An arginine on one of the target's helices stood out in this binding site, because the starting antibody met it with a salt bridge, a backbone hydrogen bond and nonpolar packing. The target was a DUF1840 domain-containing protein from Pseudomonadota, and the binder was an antibody Fv. All structures and changes in binding described here were computed, not measured.

Target sequence: MLITFRCKAYANITMFGDVGLQMLKLMGHSETVPGAILANDVPQALEQLKAAVEVEKRKAANAEPENDSDEDAEPAISVNHRALPLIELLSAAVKEKCDVMWEST

Starting antibody: VH: QVQLVQSGAEVKKPGASVKVSCKASGYTFTDSFMNWVRQAPGQGLEWMGDILLGEGLTQYDKKFQGRVTMTRDTSISTAYMELSRLRSDDTAVYYCARPVGYYYDFFGELVWGQGTTVTVSS VL: DIQMTQSPSFLSASVGDRVTITCRASQGISFDLAWYQQKPEKAPKRLIYAASFLDSGVPSRFSGSGSGTEFTLTISSLQPEDFATYYCQQHSDGTWTFGQGTKLEIK

This is the structural model for those sequences.
């Protein structure tokens, strides 16, 4: 399953479904698909996503052990890398004061 | 009602240390950052650093690196800021400040402590 | 490091005046800017977040605008209770940087 985020001010962002649900959680939203965030609520969603990225940056700066050597551990794909395109979409939505929507594709 | 209540005023001599406490009530303590900001008399606001209250992970402004230590005690919902090797120009009001609520659910309102006056005099 | 520069540092105005305070960032910070009001012997109070969004309970005479490196706080009709010091604050890089402040006096 894929999840596509869109707003009038930016290009669509498509993610694998599990990644998209993680992004919704980090934005402080329910993991409901499809869904929307109204323009006036987008800044708070964006700030929550940015805060989650900051937490991960701080954890990485304080950690020396590598998790990529664990046998059955999921790949340690940076929240920063996955969140960056969505942060740009939400930022554009804040600037243009438009709603953000998502759906399965 | 979220409140941040700080410890009382301190008078210190140069070279001493001061530890300011900030007790939170009304919200889950461990779900946010605690920021520390100071203000010298007649001067502007100066960010000192923050601590992630759940994990205890800290970040300090370069100006205070090596002299400041931020900690917390989750069992009593209290954050601490300790500044060592005090100088007269450390005389200031010290504030704690944090977002209201669970840090993944809400970043709207910001709550400040009442401030703690630290006077460093020879 | 990101530096924040406010202008003017000091402003005198009359009740009913339109007041504008500017804040410039040394590098792009998008809209990651807040405006604070501080009255004597009180903690700062946030007025504006995300450059242009009013905090709850803030009077509509306050407005914010700008993005990137230049931002403004406007008070459309100055009231006696607006007599305070105003600060901008960025959080674009995960740290907080305040402007030096603008002291607003009536008259």
């Amino acid at each position: 399953m894929l999840i596509t985020f869109r707003c009038k001010a930016y290009a669509n962002i498509t993610m694998f479904g599990d990644v998209g649900l993680q992004m919704l959680k980090l934005m402080g939203h329910s993991e409901t698909v499809p869904g929307a965030i109204l323009a006036n609520d987008v800044p708070q969603a964006l700030e929550q996503l940015k805060a989650a990225v900051e937490v991960e940056k701080r954890k990485a700066a304080n950690a020396e052990p590598e998790n990529d050597s664990d046998e059955d551990a999921e790949p340690a794909i940076s929240v920063n890398h996955r969140a960056l395109p969505l942060i740009e979409l939400l930022s554009a939505a804040v600037k243009e004061k438009c709603d953000v929507m998502w759906e399965s594709t | 009602q979220v409140q941040l209540v700080q410890s009382g005023a301190e008078v210190k001599k140069p070279g001493a240390s001061v530890k300011v406490s900030c007790k939170a009530s009304g919200y889950t303590f461990t779900d946010s950052f605690m920021n520390w900001v100071r203000q010298a008399p007649g001067q502007g606001l100066e960010w000192m650093g923050d601590i992630l209250l759940g994990e205890g992970l800290t970040q300090y402004d370069k100006k205070f690196q090596g002299r400041v230590t931020m900690t917390r005690d989750t069992s009593i919902s209290t954050a601490y800021m300790e500044l060592s090797r005090l100088r007269s120009d450390d005389t200031a009001v010290y504030y704690c400040a944090r977002p209201v609520g669970y840090y993944y659910d809400f970043f709207g309102e910001l709550v400040w402590g009442q401030g703690t006056t630290v006077t460093v005099s020879s | 490091d990101i530096q924040m520069t406010q202008s003017p540092s000091f402003l005198s105005a009359s009740v009913g005046d339109r007041v504008t305070i500017t804040c410039r960032a040394s590098q792009g910070i998008s809209f990651d800017l807040a405006w604070y009001q501080q009255k004597p012997e009180k903690a700062p109070k946030r007025l504006i977040y995300a450059a242009s969004f009013l905090d709850s309970g803030v009077p509509s005479r306050f407005s914010g605008s700008g993005s990137g490196t230049e931002f403004t706080l406007t008070i459309s009709s100055l009231q006696p209770e607006d007599f305070a010091t105003y600060y901008c604050q960025q959080h674009s890089d995960g740290t907080w940087t305040f402007g030096q402040g603008t002291k607003l006096e009536i008259k």

Residues are numbered sequentially along each chain, not by an antibody scheme. The arginine, target R58, paired with heavy-chain D50 and lay against heavy-chain F33 and L57. Elsewhere, light-chain F31 and F53 covered a patch around target P43, L46 and V94, and light-chain D32 formed a salt bridge with target K50. Each candidate was built on the best design so far and compared with it.

## Candidate 1: light-chain Y49K

The framework substitution Y49K left predicted affinity about the same and was not kept. The tyrosine had rested on target P43, whereas the lysine found no stable partner. The antibody shifted and heavy-chain F107 reached P43, which may have offset the loss.

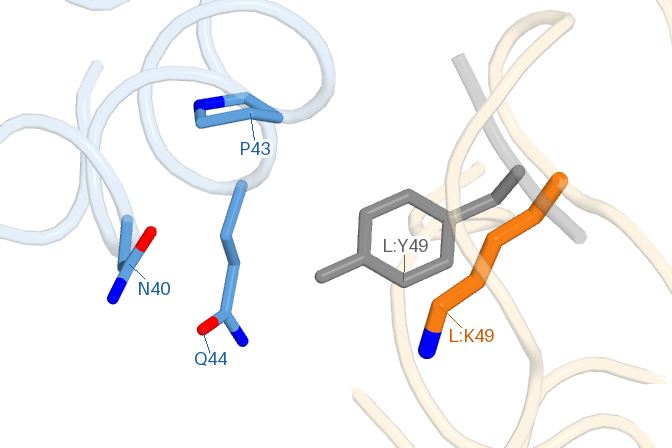
Light-chain Y49K near target N40, P43 and Q44, with the old side chain in gray, the new one in orange and target residues in blue. Dashes in these pictures mark polar contacts in a single prediction; the discussion ignores those that don't recur across predictions.

## Candidate 2: light-chain H91K

With H91K in CDR-L3, computed binding went down. The histidine had lain against target E47 and hydrogen-bonded to it. A lysine might seem a natural partner for that glutamate, but no reliable binding pose emerged, so its contacts could not be read.

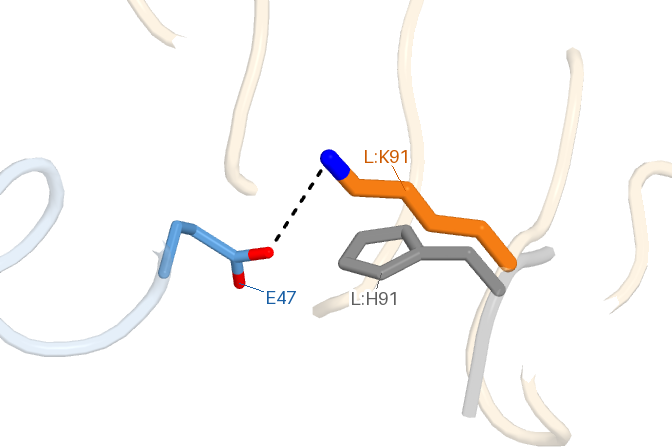
Light-chain H91K beside target E47.

## Candidate 3: light-chain H91R

Arginine at the same position, H91R, also lowered predicted affinity. Again the pose was too uncertain to show what replaced the histidine's bond to target E47. Together, the two results suggested that a long, positively charged side chain fitted poorly here despite the nearby acid.

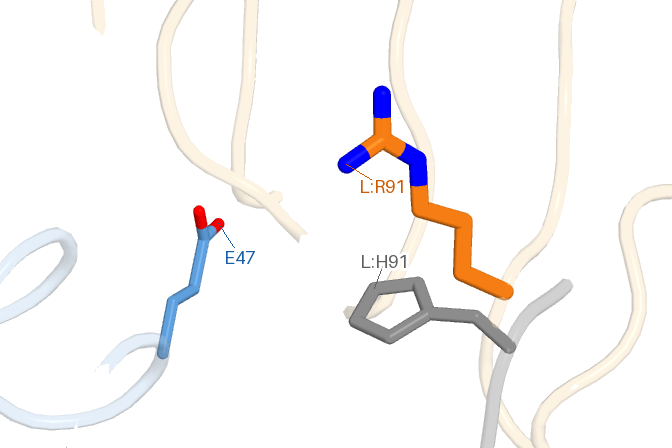
Light-chain H91R beside target E47.

## Candidate 4: light-chain Y49W

Y49W made no appreciable difference to computed binding, and the starting antibody remained the best design so far. The larger ring extended from target P43 to Q44 and E47. As the pose shifted, heavy-chain Q59 reached target R58, but light-chain F31 lost target L46 and S91, so gains and losses may have cancelled.

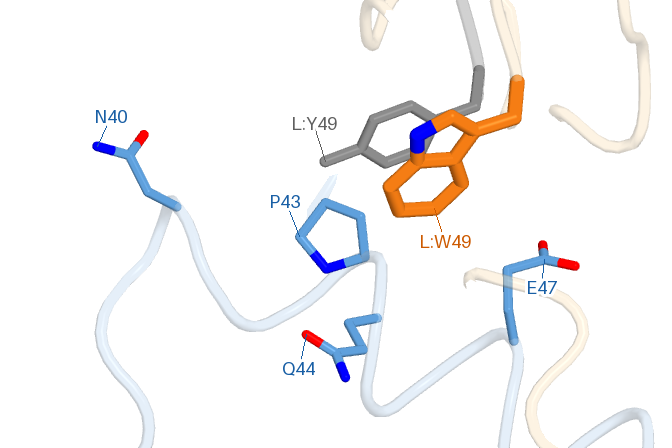
Light-chain Y49W with target N40, P43, Q44 and E47.

## Candidate 5: heavy-chain T58P and V100I

Predicted affinity was higher with T58P in CDR-H2 and V100I in CDR-H3, and both were carried forward. The proline, like the threonine, only grazed target R58, and neither valine nor isoleucine held a steady contact. However, heavy-chain L52 and Q59 now leaned on R58. Proline restricts the backbone and may have steadied the loop around the arginine, though this candidate could not separate the two substitutions.

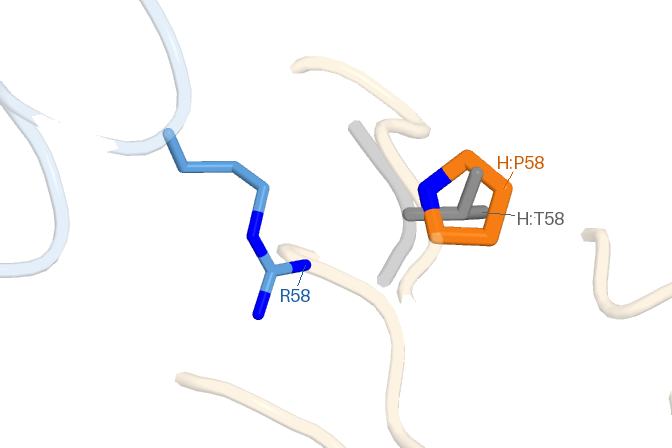
Heavy-chain T58P near target R58.

## Candidate 6: light-chain G94S

Computed binding held level after G94S in CDR-L3, so the glycine stayed. It had scarcely reached target E54, whereas the serine hydrogen-bonded to it, and heavy-chain Y104 also met target G28. A new hydrogen bond often gains little because both partners must give up water, which may have been the case here.

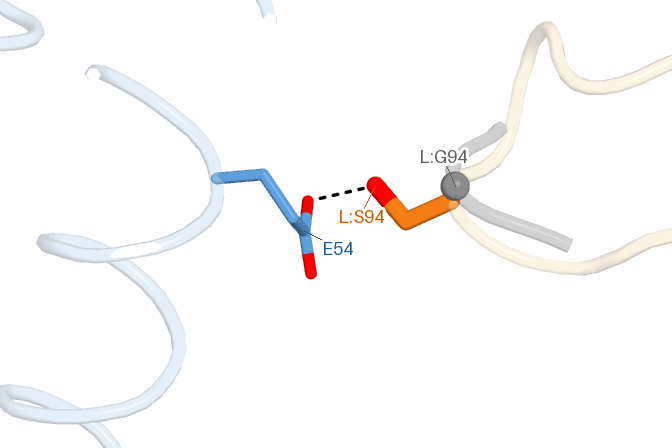
Light-chain G94S beside target E54.

## Candidate 7: heavy-chain Y102Q

Y102Q in CDR-H3 was expected to leave affinity essentially unchanged and was not adopted. The tyrosine had only brushed target Q48, and the glutamine made no lasting contact, while heavy-chain Y104 reached target G28. In this pose there seemed to be little to lose.

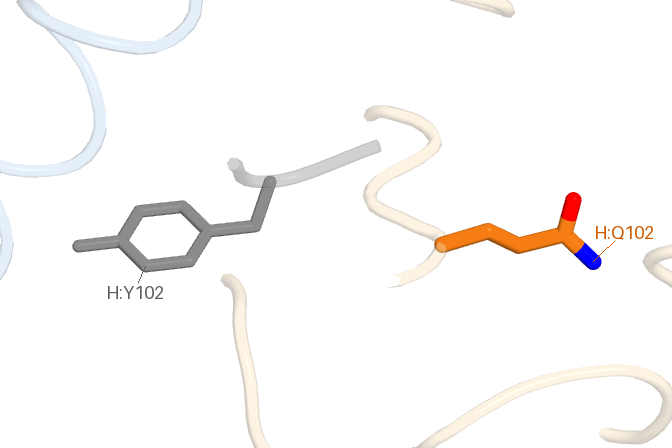
Heavy-chain Y102Q, with the old binder laid onto the new pose and no target residue close enough to draw.

## Candidate 8: heavy-chain L52I

Computed binding went up with L52I in CDR-H2, making this the best design so far. Both isomers sat against target V55 and R58. The new contacts appeared elsewhere: heavy-chain F33 with target A51, heavy-chain Y104 with target H29, and light-chain A50 with target P43. Isoleucine branches closer to the backbone, and that change of shape may have seated the antibody more snugly.

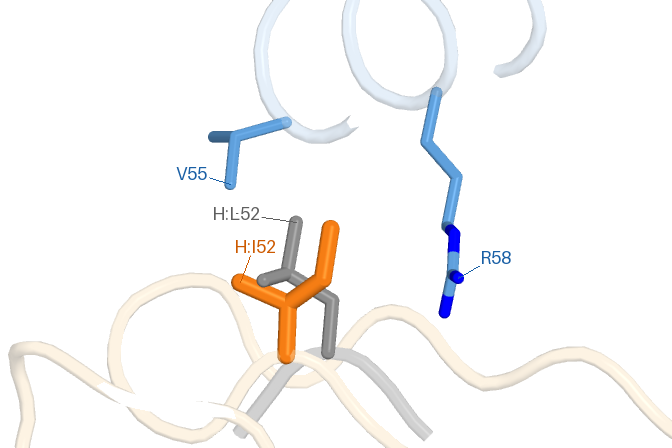
Heavy-chain L52I with target V55 and R58.

## Candidate 9: heavy-chain L57K and I100N

Pairing L57K in CDR-H2 with I100N in CDR-H3 gave a lower predicted affinity. The lysine kept the backbone hydrogen bond to target R58 and the contact with N62, but lost the leucine's packing against R58 and K59. Heavy-chain I100 had by now settled against target Q44 and Q48, which the asparagine only skimmed. Either loss of nonpolar contact could have outweighed a new hydrogen bond from light-chain Y49 to the backbone of target N40.

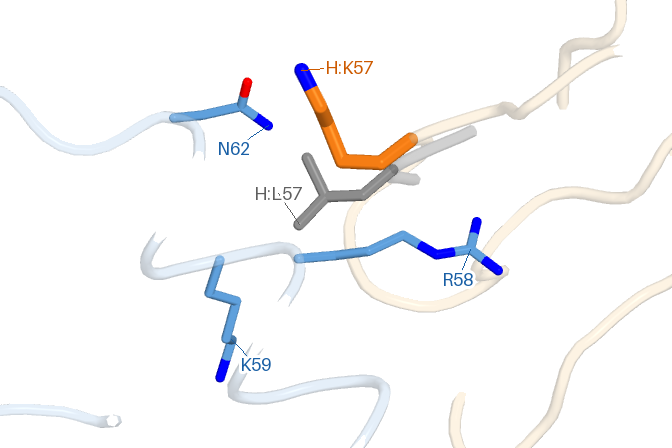
Heavy-chain L57K with target R58, K59 and N62.

## Candidate 10: heavy-chain Y103R and light-chain S52T

Together, Y103R in CDR-H3 and S52T in CDR-L2 were expected to reduce affinity. The tyrosine had lightly touched target K25, G28 and Q48, and the arginine grazed only Q48. Serine and threonine both sat at the edge of target K97. Heavy-chain Y102, which had come to lie on target A51, A52 and V55, lost those contacts. That hinted at a disturbed CDR-H3, although neither substitution was tested alone.

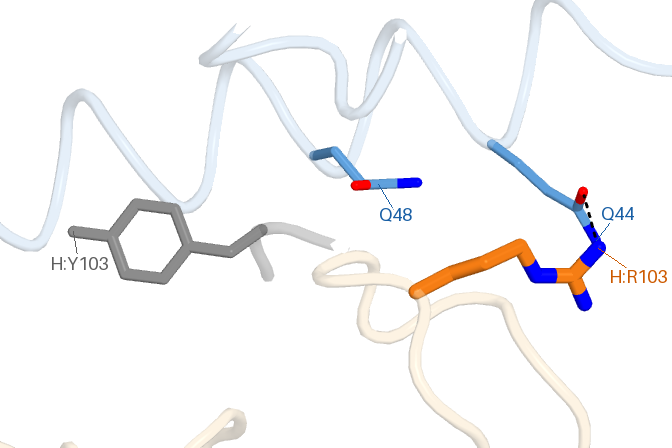
Heavy-chain Y103R near target Q44 and Q48, with the old binder laid onto the new pose.

## Candidate 11: heavy-chain F33P and L57Y

Computed binding fell sharply with F33P in CDR-H1 and L57Y in CDR-H2. The phenylalanine had covered target A51, E54 and V55, and the proline held none of them, whereas the tyrosine preserved the leucine's contacts. Heavy-chain E55 also lost its packing against target K59, and heavy-chain Y102 left target A51 and A52. The missing ring looked the likelier cause.

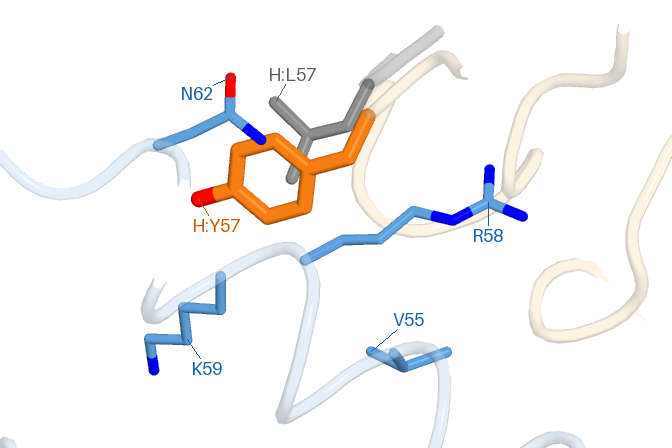
Heavy-chain L57Y with target V55, R58, K59 and N62.

## Candidate 12: heavy-chain F33I

Predicted affinity was far lower with F33I alone. Isoleucine retained target V55 but not A51 or E54. The losses spread: heavy-chain L57 left target K59, heavy-chain Y104 left target H29, and light-chain F31 left target K95. Being hydrophobic was apparently not enough, and this stretch of helix seemed to need the breadth of a flat ring.

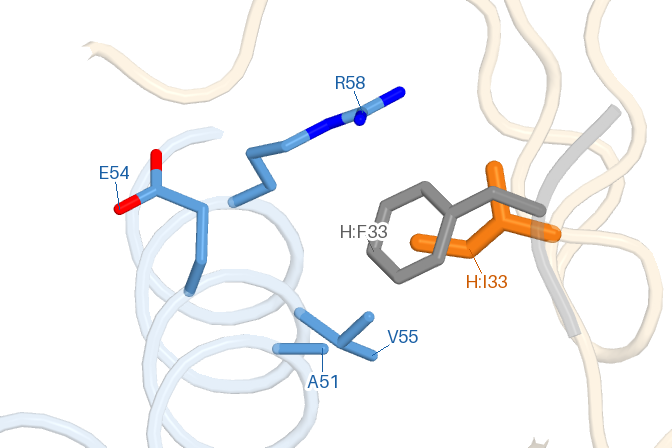
Heavy-chain F33I with target A51, E54, V55 and R58.

## Candidate 13: heavy-chain L57H and light-chain F31Y

L57H in CDR-H2 with F31Y in CDR-L1 was expected to reduce affinity greatly. The leucine had lain along target R58, K59 and N62, and the phenylalanine among target L46, S91, V94 and K95. Both substitutions added polarity at packed positions, but without a dependable pose the contacts could not explain the drop.

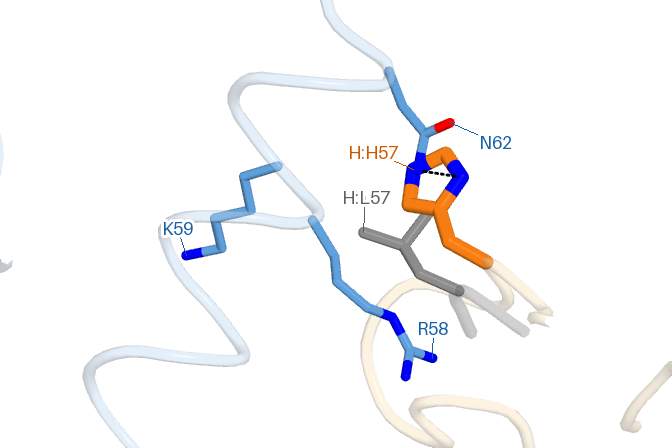
Heavy-chain L57H with target R58, K59 and N62.

## Candidate 14: heavy-chain I52F and L57A

The CDR-H2 pair I52F and L57A sent computed binding down steeply. Phenylalanine kept target V55 but lost R58, while alanine held R58 but fell short of K59 and N62. Heavy-chain Y104 also parted from target H29, and light-chain A50 from target P43. Too much bulk at one position, too little at the other, or both could have been responsible.

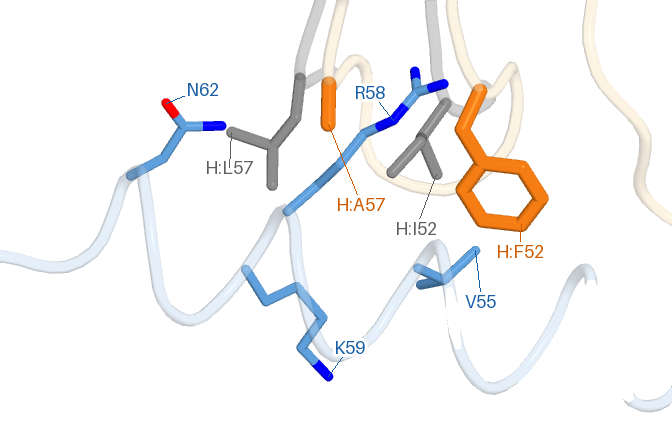
Heavy-chain L57A and I52F with target V55, R58, K59 and N62.

## Candidate 15: heavy-chain L57E

On its own, L57E lowered predicted affinity. The glutamate kept the backbone bond to target R58, still lay against R58 and N62, and added a hydrogen bond to N62. Yet it lost target K59 and formed no salt bridge. This position seemed to use the hydrocarbon stems of the basic residues more than their charges.

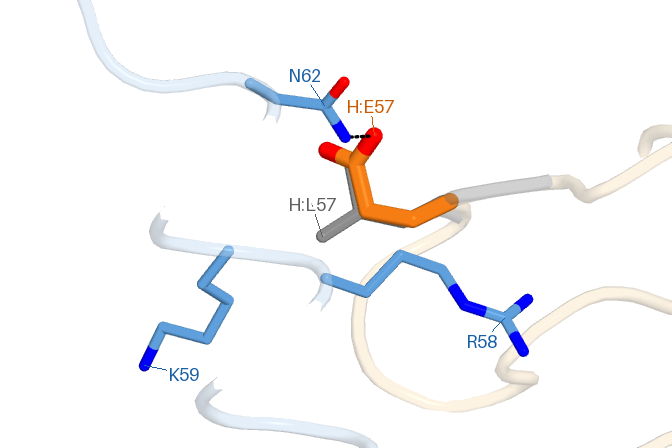
Heavy-chain L57E with target R58, K59 and N62.

## Candidate 16: heavy-chain I100V

Restoring the original valine with I100V left computed binding much as it was, and isoleucine stayed. Valine kept target Q44 and exchanged Q48 for E47. Light-chain Y49 gained a hydrogen bond to the backbone of target N40, while heavy-chain Y104 lost target H29. This tolerance suggested that T58P had mattered more in candidate 5, although the background now included L52I.

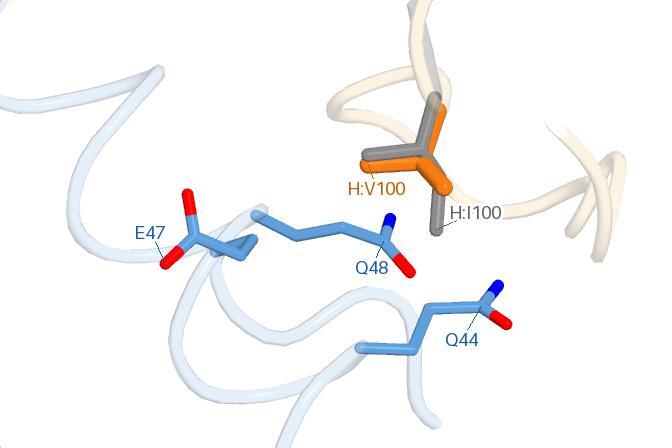
Heavy-chain I100V with target Q44, E47 and Q48.

## Candidate 17: light-chain F31W and F53T

Predicted affinity was much lower with F31W in CDR-L1 and F53T in CDR-L2. Tryptophan kept target S91 and K95 but lost the hydrophobic L46 and V94. Threonine retained target P43 and gave up N40, V94 and K97. Light-chain Y49 gained target E47, while light-chain A50 lost P43. The two phenylalanines probably fitted this patch more closely, though their contributions were not separated.

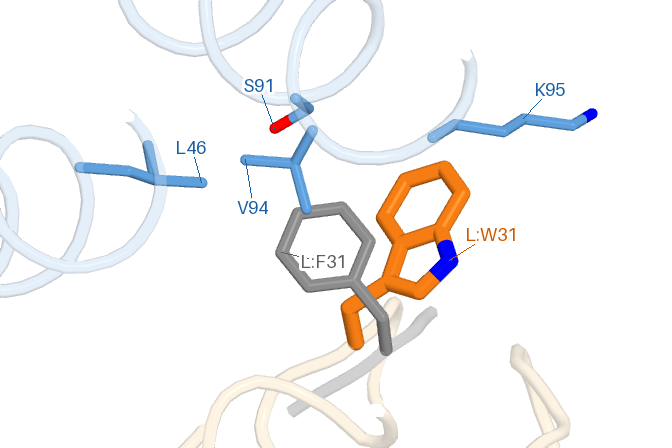
Light-chain F31W with target L46, S91, V94 and K95.

## Candidate 18: light-chain H91Y

H91Y in CDR-L3 was expected to enhance affinity and was kept. By this stage the histidine no longer held target E47, and the tyrosine made no steady target contact either, so the contacts did not explain the gain. A neutral ring may have supported the neighbouring loops in a way that lysine and arginine could not.

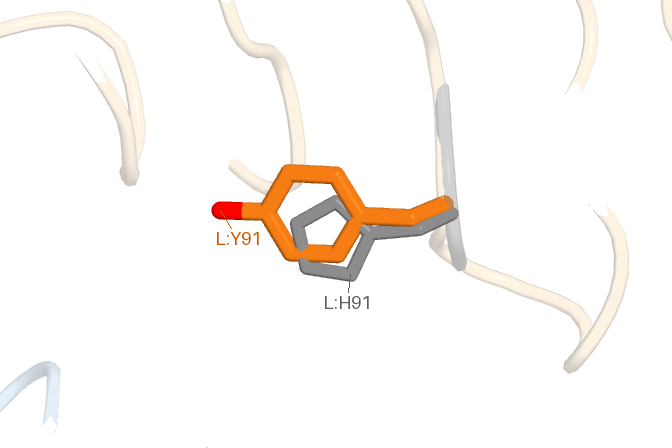
Light-chain H91Y, with no target residue close enough to draw.

## What the predictions favored

Candidate 18 was the best design overall, carrying heavy-chain L52I, T58P and V100I with light-chain H91Y. Its predicted affinity was far higher than that of the starting antibody, and its interface was modelled with confidence.

Final antibody: VH: QVQLVQSGAEVKKPGASVKVSCKASGYTFTDSFMNWVRQAPGQGLEWMGDIILGEGLPQYDKKFQGRVTMTRDTSISTAYMELSRLRSDDTAVYYCARPIGYYYDFFGELVWGQGTTVTVSS VL: DIQMTQSPSFLSASVGDRVTITCRASQGISFDLAWYQQKPEKAPKRLIYAASFLDSGVPSRFSGSGSGTEFTLTISSLQPEDFATYYCQQYSDGTWTFGQGTKLEIK

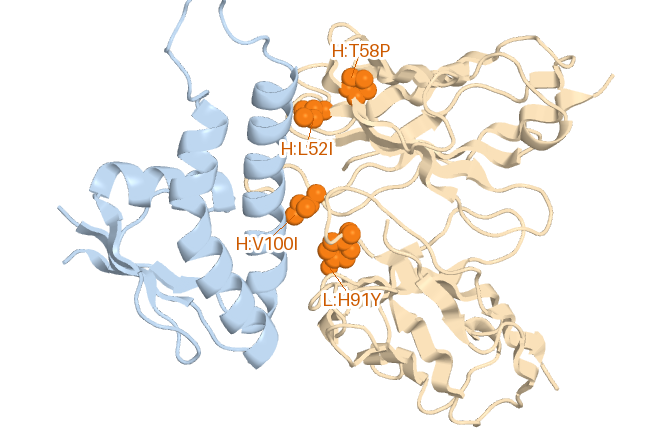
The final complex, with the target in pale blue, the binder in pale orange and the side chains that differ from the start as orange spheres.

The predictions favored closely fitted nonpolar side chains along the target helix from A51 to N62: phenylalanine at heavy-chain 33, isoleucine at 52 and leucine at 57, probably supported by proline at 58. In CDR-H3, either isoleucine or valine served at heavy-chain 100. In the final model, heavy-chain G101 and Y103 made backbone hydrogen bonds to target Q48, and the tyrosines at 102 to 104 spread over target K25, H29, A51, A52 and V55.

On the light chain, the predictions favored keeping phenylalanines at 31 and 53 over the patch around target P43, L46 and V94, and placing tyrosine at 91. The salt bridges from heavy-chain D50 to target R58 and from light-chain D32 to target K50 were present in both the starting and final models, though neither was tested.

The predictions argued against removing the ring at heavy-chain 33, placing a charge at heavy-chain 57 or a positive charge at light-chain 91, and resizing both light-chain phenylalanines together. An extra hydrogen bond or a nearby opposite charge was not enough to raise computed binding, and the gains came from modest changes of shape that left the main packing residues in place.